# Shaping a minibinder against ribosomal protein uL23

A phenylalanine on the target's last strand sits at the heart of this site, where a strand and a helix of a 64-residue minibinder meet it. The target is the bacterial large ribosomal subunit protein uL23.

Target sequence: MIPHRLIKRPLVTEKSTIQKEANNQLTFEVDCRANKVEIRRAVEKIFNVHVLGVRTIQMKGKTKRFGRTTGRRRHWKKAIVTLAKGEHVEFFEGV

Starting binder: GYELTITLSGLARIRFIAYKRDGRFYSEVVVELDRPLESEEEARRIRRFIRNPAEFLYYLLENQ

Every structure and outcome here is a computer prediction, not a measurement.

In the starting model, the binder's first strand pairs with the target's backbone from His88 to Val95, and its helix lies against target Ile46, Phe47 and that central Phe91. Each trial edits the binder and is compared with the parent, the best design so far.

## 1. Thr5Met

Binder Thr5 makes a backbone hydrogen bond with target Glu90. What does Thr5Met do to the predicted strength of the complex?

Result: Nothing notable, so the parent stays. Methionine keeps the bond, which needs no particular side chain, and binder Glu3 now touches target Phe92.

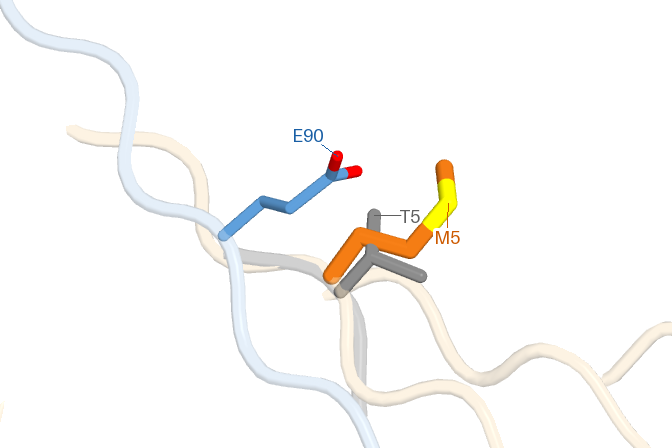
Thr5Met beside target Glu90, with the old side chain gray, the new one orange and the target's residues blue. Each close-up shows one of several predicted models, with close polar atoms joined by dashes; only those that persist from model to model count as bonds in the text.

## 2. Tyr59Phe

On the binder's helix, Tyr59 rests against target His4. Gain, loss or no change in predicted binding from Tyr59Phe?

Result: No change, and the edit is dropped. The ring still meets His4, suggesting that the hydroxyl adds little.

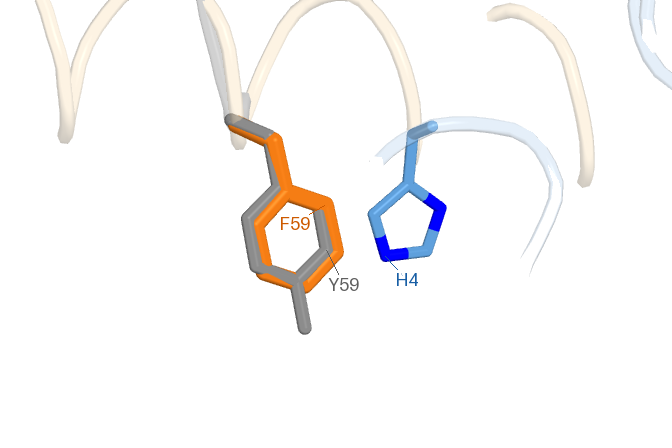
Tyr59Phe beside target His4.

## 3. Glu3Leu/Thr7Lys

Binder Glu3 and Thr7 pair with the backbones of target Phe92 and His88, respectively, and Thr7 also leans on His88. Is this variant predicted to bind better, worse or the same as the parent?

Result: About the same, and neither edit is kept. The pairing survives, while Leu3 gains packing against Phe92 and Lys7 loses it against His88. The effects may cancel, or both may be small.

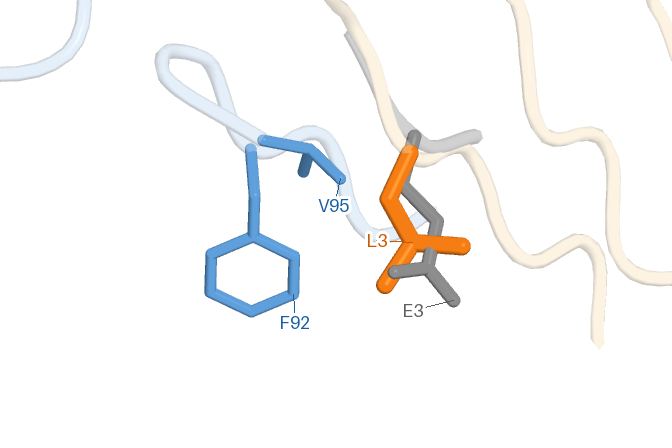
Glu3Leu with target Phe92 and Val95.

## 4. Tyr2His

Near the tip of the binder's strand, Tyr2 lies against target Glu93. What does Tyr2His do to the modelled strength of the complex?

Result: Weakens it, and the parent stands. The variant cannot be placed reliably on the target, so contacts offer no explanation. Perhaps the smaller, more polar ring buries too little surface.

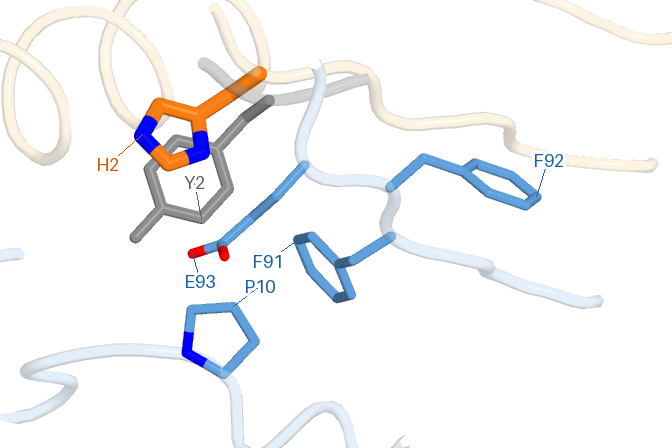
Tyr2His with target Pro10, Phe91, Phe92 and Glu93.

## 5. Tyr2Trp

The same tyrosine, against target Glu93, now becomes tryptophan. Gain, loss or no change in computed binding?

Result: Gain, and this becomes the parent. Trp2 keeps Glu93 and reaches target Pro10, Phe91 and Phe92, although binder Phe56 leaves target His4. The larger ring probably covers a nonpolar patch that tyrosine and histidine cannot span.

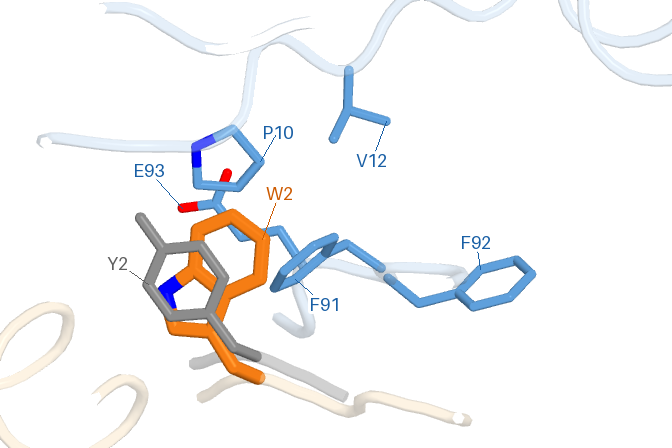
Tyr2Trp with target Pro10, Val12, Phe91, Phe92 and Glu93.

## 6. Tyr59Gln

Binder Tyr59, still against target His4, trades its ring for an amide. Should we expect better, worse or the same binding?

Result: About the same, so tyrosine stays. Gln59 touches His4 and hydrogen-bonds to the backbones of target His4 and Ile7, while binder Leu57 meets target Phe91. The new bonds may only repay the cost of taking those polar groups out of water.

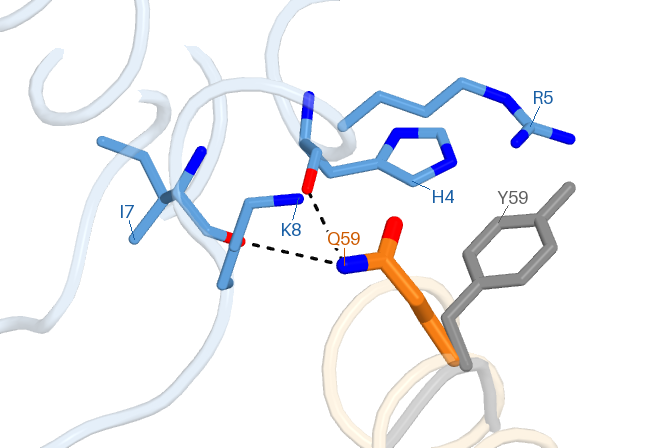
Tyr59Gln with target His4, Arg5, Ile7 and Lys8.

## 7. Trp2Tyr/Asn52Asp

Binder Trp2 covers target Pro10 and Phe91 through Glu93. On the binder's helix, Asn52 hydrogen-bonds to the backbone of target Lys45 and touches target Ile46. What do these edits do to the predicted strength of the complex?

Result: They weaken it and are dropped. Tyr2 retains only Glu93, while Asp52 keeps Ile46 and swaps its hydrogen bond for a salt bridge to Lys45. Given trial 5, losing tryptophan is the likely cause.

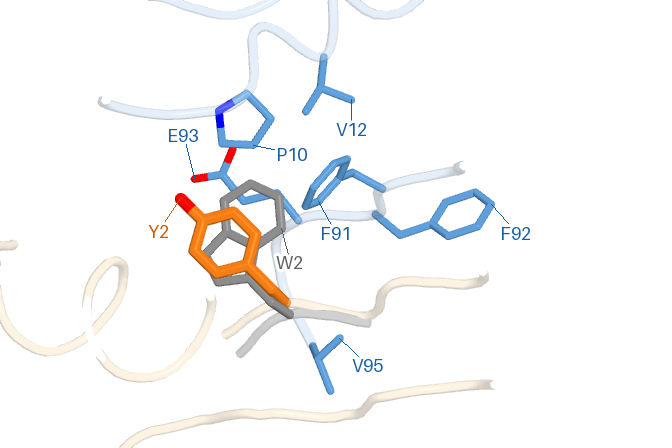
Trp2Tyr with target Pro10, Val12, Phe91, Phe92, Glu93 and Val95.

## 8. Thr5Trp/Asp34Phe

Binder Thr5 pairs with target Glu90, whereas Asp34, in a binder loop, has no lasting contact with the target. Gain, loss or no change in predicted binding?

Result: Gain, and both edits enter the parent. Trp5 keeps the pairing and lies across target Glu90 and Phe92, while Phe34 finds no regular partner. Binder Glu3 also meets Phe92, and binder Ser9 and Arg48 gain hydrogen bonds to target His88 and Asn48, respectively. Broader cover of the target's strand is a plausible reason, but neither edit can be credited alone.

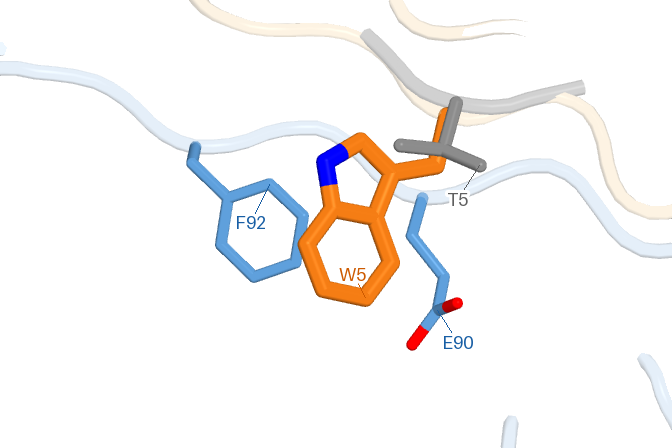
Thr5Trp with target Glu90 and Phe92.

## 9. Gly1Leu

Binder Gly1 pairs with the backbone of target Gly94. Is Gly1Leu predicted to bind better, worse or the same as the parent?

Result: Worse, so glycine stays. Leu1 keeps the bond and presses against Gly94, and binder Phe56 reaches target Pro10. However, Trp5's packing on target Glu90 disappears, as do the hydrogen bonds gained in trial 8. A side chain here may shift how the binder sits.

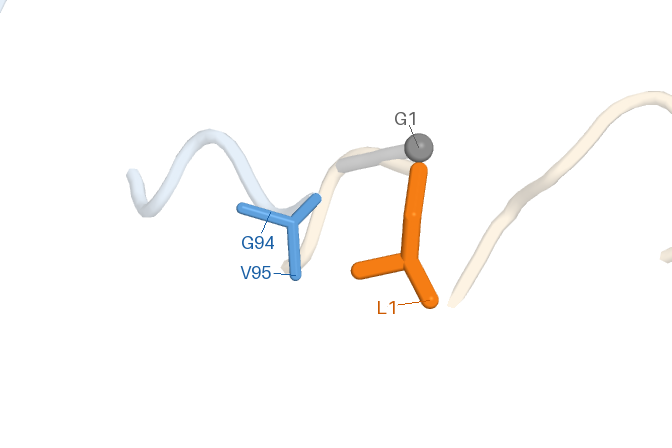
Gly1Leu with target Gly94 and Val95.

## 10. Leu57Tyr

From the binder's helix, Leu57 touches target Phe91. What does Leu57Tyr do to the computed strength of the complex?

Result: Weakens it greatly, and the parent stands. Tyr57 has no stable hold on the target. Binder Tyr58 gains target His4 and binder Tyr59 gains target Ile7 and Ile46, but on the binder's strand, Trp2 loses target Pro10 and Phe92, and Thr7 stops packing against target His88. The bulkier ring probably displaces the helix at the strand's expense.

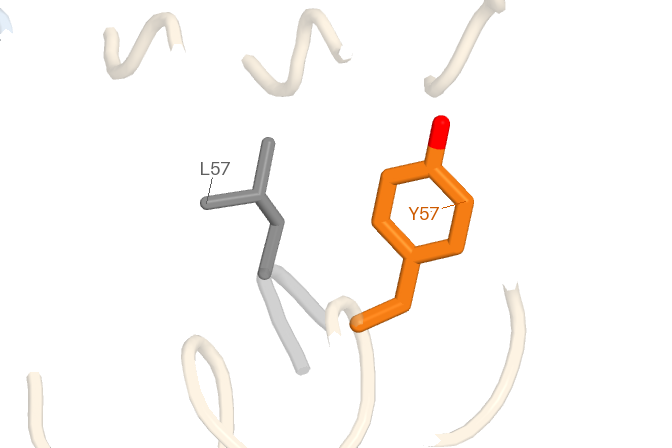
Leu57Tyr, with the old binder laid onto the new pose and no target residue near enough to draw.

## 11. Ser9Ala

In a binder loop, Ser9 touches target Gly86, pairs with its backbone and hydrogen-bonds to target His88. Gain, loss or no change in modelled binding from Ser9Ala?

Result: No change, and serine stays. Alanine keeps the Gly86 contacts and gives up the His88 bond, which therefore seems dispensable.

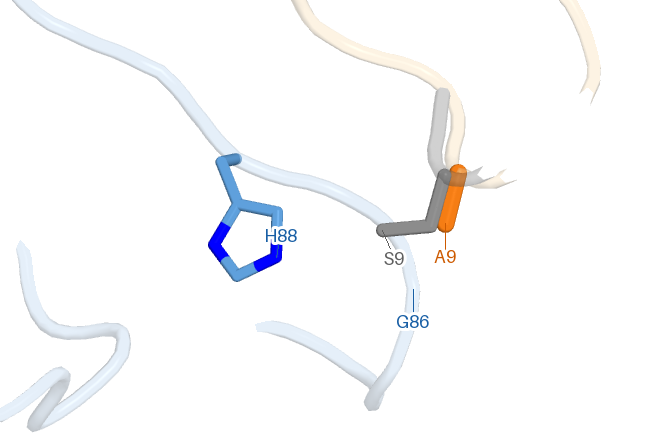
Ser9Ala with target Gly86 and His88.

## 12. Phe49Tyr/Leu60Pro

Along the binder's helix, Phe49 rests on target Phe47 and Asn48, and Leu60 on target Arg9 and Pro10. Is this variant's predicted binding better, worse or the same?

Result: Far worse, and both edits are dropped. No dependable bound arrangement emerges. Proline, lacking the backbone NH that a helix uses, is a natural suspect, but the added hydroxyl at position 49 could also contribute.

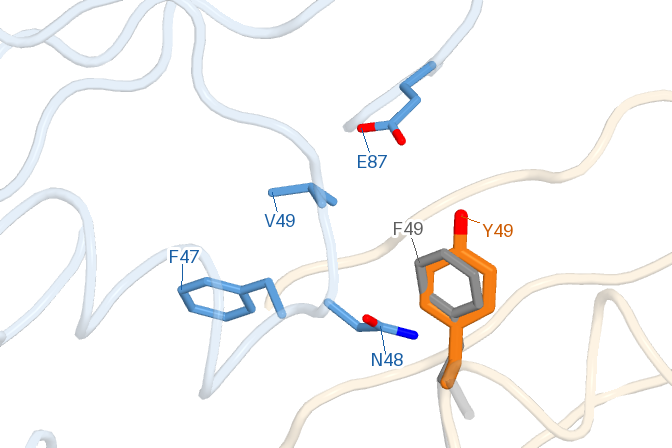
Phe49Tyr with target Phe47, Asn48, Val49 and Glu87.

## 13. Phe49Thr

Binder Phe49, against target Phe47 and Asn48, now becomes threonine. What does that do to the predicted strength of the complex?

Result: Strengthens it, giving a new parent. Thr49 hydrogen-bonds to target Asn48, binder Arg45 and Arg48 gain bonds to the same residue, and binder Ser9 meets target Glu87. Some binder–target contacts lapse: Trp5–Glu90 and Leu57–Phe91 packing, and the Ser9–His88 bond. A small polar side chain probably lets the helix settle around Asn48 as an aromatic ring cannot.

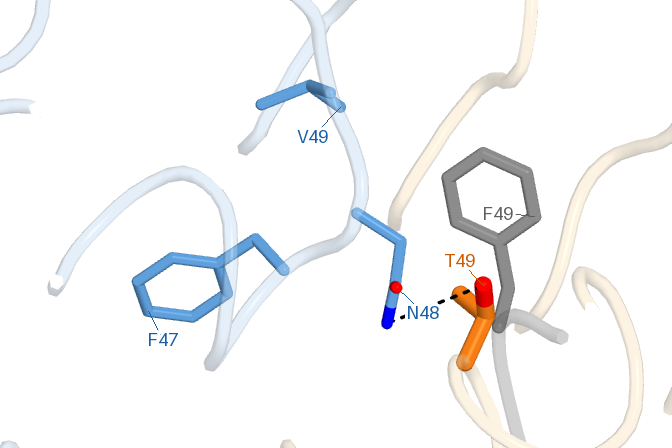
Phe49Thr with target Phe47, Asn48 and Val49.

## 14. Asn52Asp

Binder Asn52 still bonds to the backbone of target Lys45 and touches target Ile46. Gain, loss or no change in predicted binding from Asn52Asp alone?

Result: No change, so asparagine stays. Asp52 keeps Ile46 and forms a salt bridge with Lys45. That may be offset because binder Arg51 now sits near the same positive charge and binder Thr49 loses its bond to target Asn48.

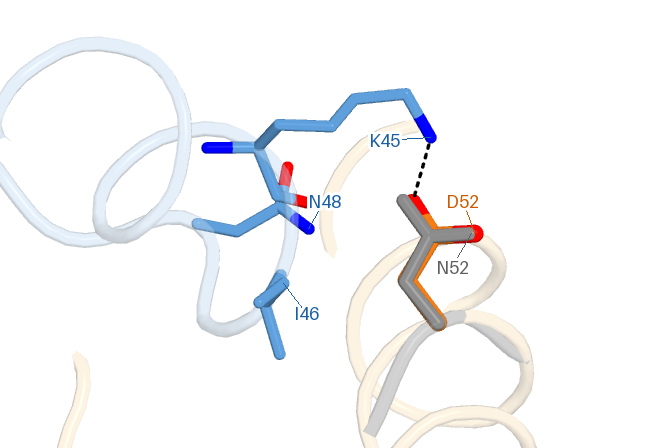
Asn52Asp with target Lys45, Ile46 and Asn48.

## 15. Pro53Phe

Pro53, in the binder's helix, sits against target Ile46 and Phe47. Is Pro53Phe expected to bind better, worse or the same as the parent?

Result: Far worse, and proline stays. Phe53 keeps only Phe47, and binder Ile6 loses that residue. Binder Leu4 gains target Val89, and a backbone bond to target Asn48 passes from binder Arg48 to Arg45. The ring is probably too large for this close approach.

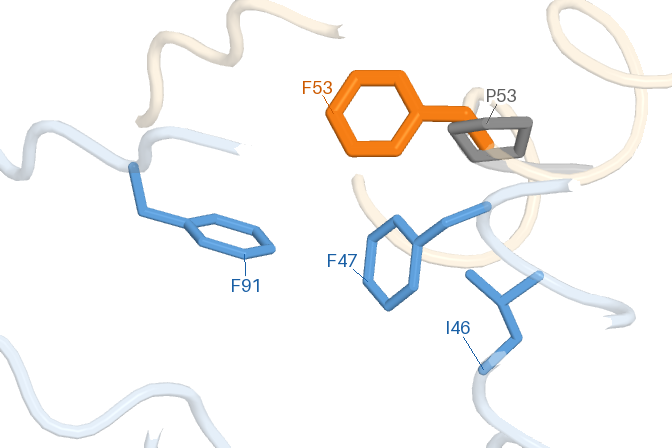
Pro53Phe with target Ile46, Phe47 and Phe91.

## 16. Asn52Met

Binder Asn52, beside target Lys45 and Ile46, now becomes nonpolar. What does Asn52Met do to the modelled strength of the complex?

Result: Nothing notable, and the parent stands. Met52 lies against both residues without the hydrogen bond, and binder Arg48 loses its backbone bond to target Asn48. Packing seems to serve about as well as polar contact here.

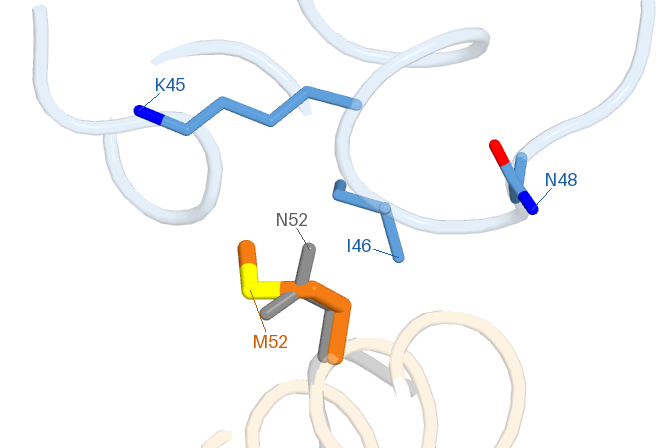
Asn52Met with target Lys45, Ile46 and Asn48.

## 17. Arg45Pro

From the binder's helix, Arg45 forms a salt bridge with target Glu87 and bonds to the backbone of target Asn48. Gain, loss or no change in computed binding from Arg45Pro?

Result: A large loss, so arginine stays. The variant has no trustworthy placement. Proline removes the charged group and may also distort the helix, and this trial cannot separate those effects.

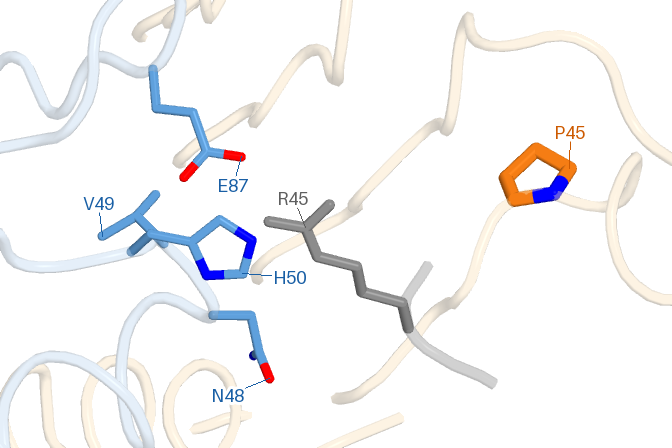
Arg45Pro laid onto the earlier design's pose, with target Asn48, Val49, His50 and Glu87.

## 18. Gly1Thr

Binder Gly1, paired with target Gly94, becomes threonine. Is predicted binding better, worse or the same?

Result: Worse, and glycine stays. Thr1 keeps the pairing, touches Gly94 and adds hydrogen bonds to target Val95, so the contacts do not explain the loss. Since leucine also fares worse, glycine's small size or flexibility may matter.

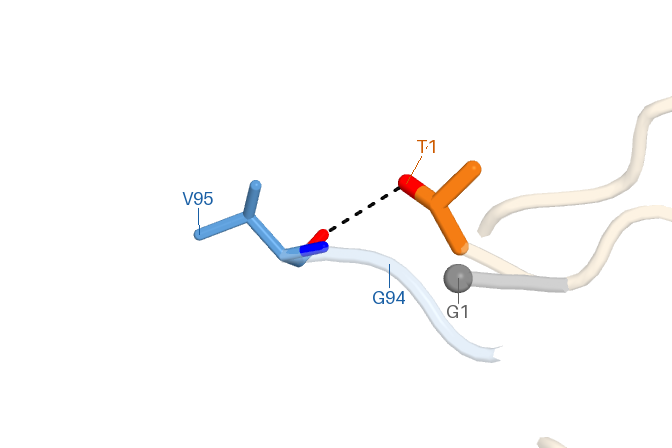
Gly1Thr with target Gly94 and Val95.

## What the target wants from a binder

The best design is that of trial 13, carrying Tyr2Trp/Thr5Trp/Asp34Phe/Phe49Thr. It is predicted to bind far better than the start, with a confidently modelled interface.

Final binder: GWELWITLSGLARIRFIAYKRDGRFYSEVVVELFRPLESEEEARRIRRTIRNPAEFLYYLLENQ

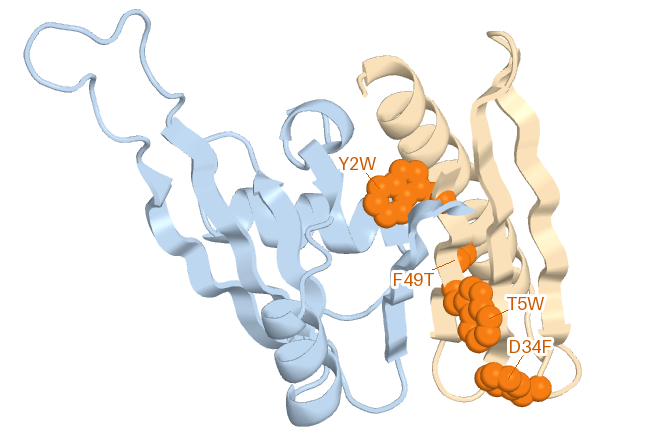
The final complex, with the target pale blue, the binder pale orange and side chains that differ from the start as orange spheres.

The predictions favor a binder strand whose positions 1, 3, 5 and 7 pair with the target's backbone. They prefer glycine at 1 and tryptophan at 2, which covers target Pro10, Val12 and Phe91 through Glu93. Binder Trp5, over target Phe92, is supported only together with Phe34.

Nonpolar binder residues Leu4, Ile6 and Phe56 cover the patch around target Phe47 and Phe91, though no trial varies them. On the helix, the predictions favor compact Pro53, small polar Thr49 facing target Asn48, and Arg45 reaching target Glu87. Binder positions 9, 52 and 59 appear tolerant.

They disfavor smaller rings at binder position 2, leucine or threonine at 1, bulky aromatics at 53 or 57, and a new proline at 45 or, less certainly, at 60.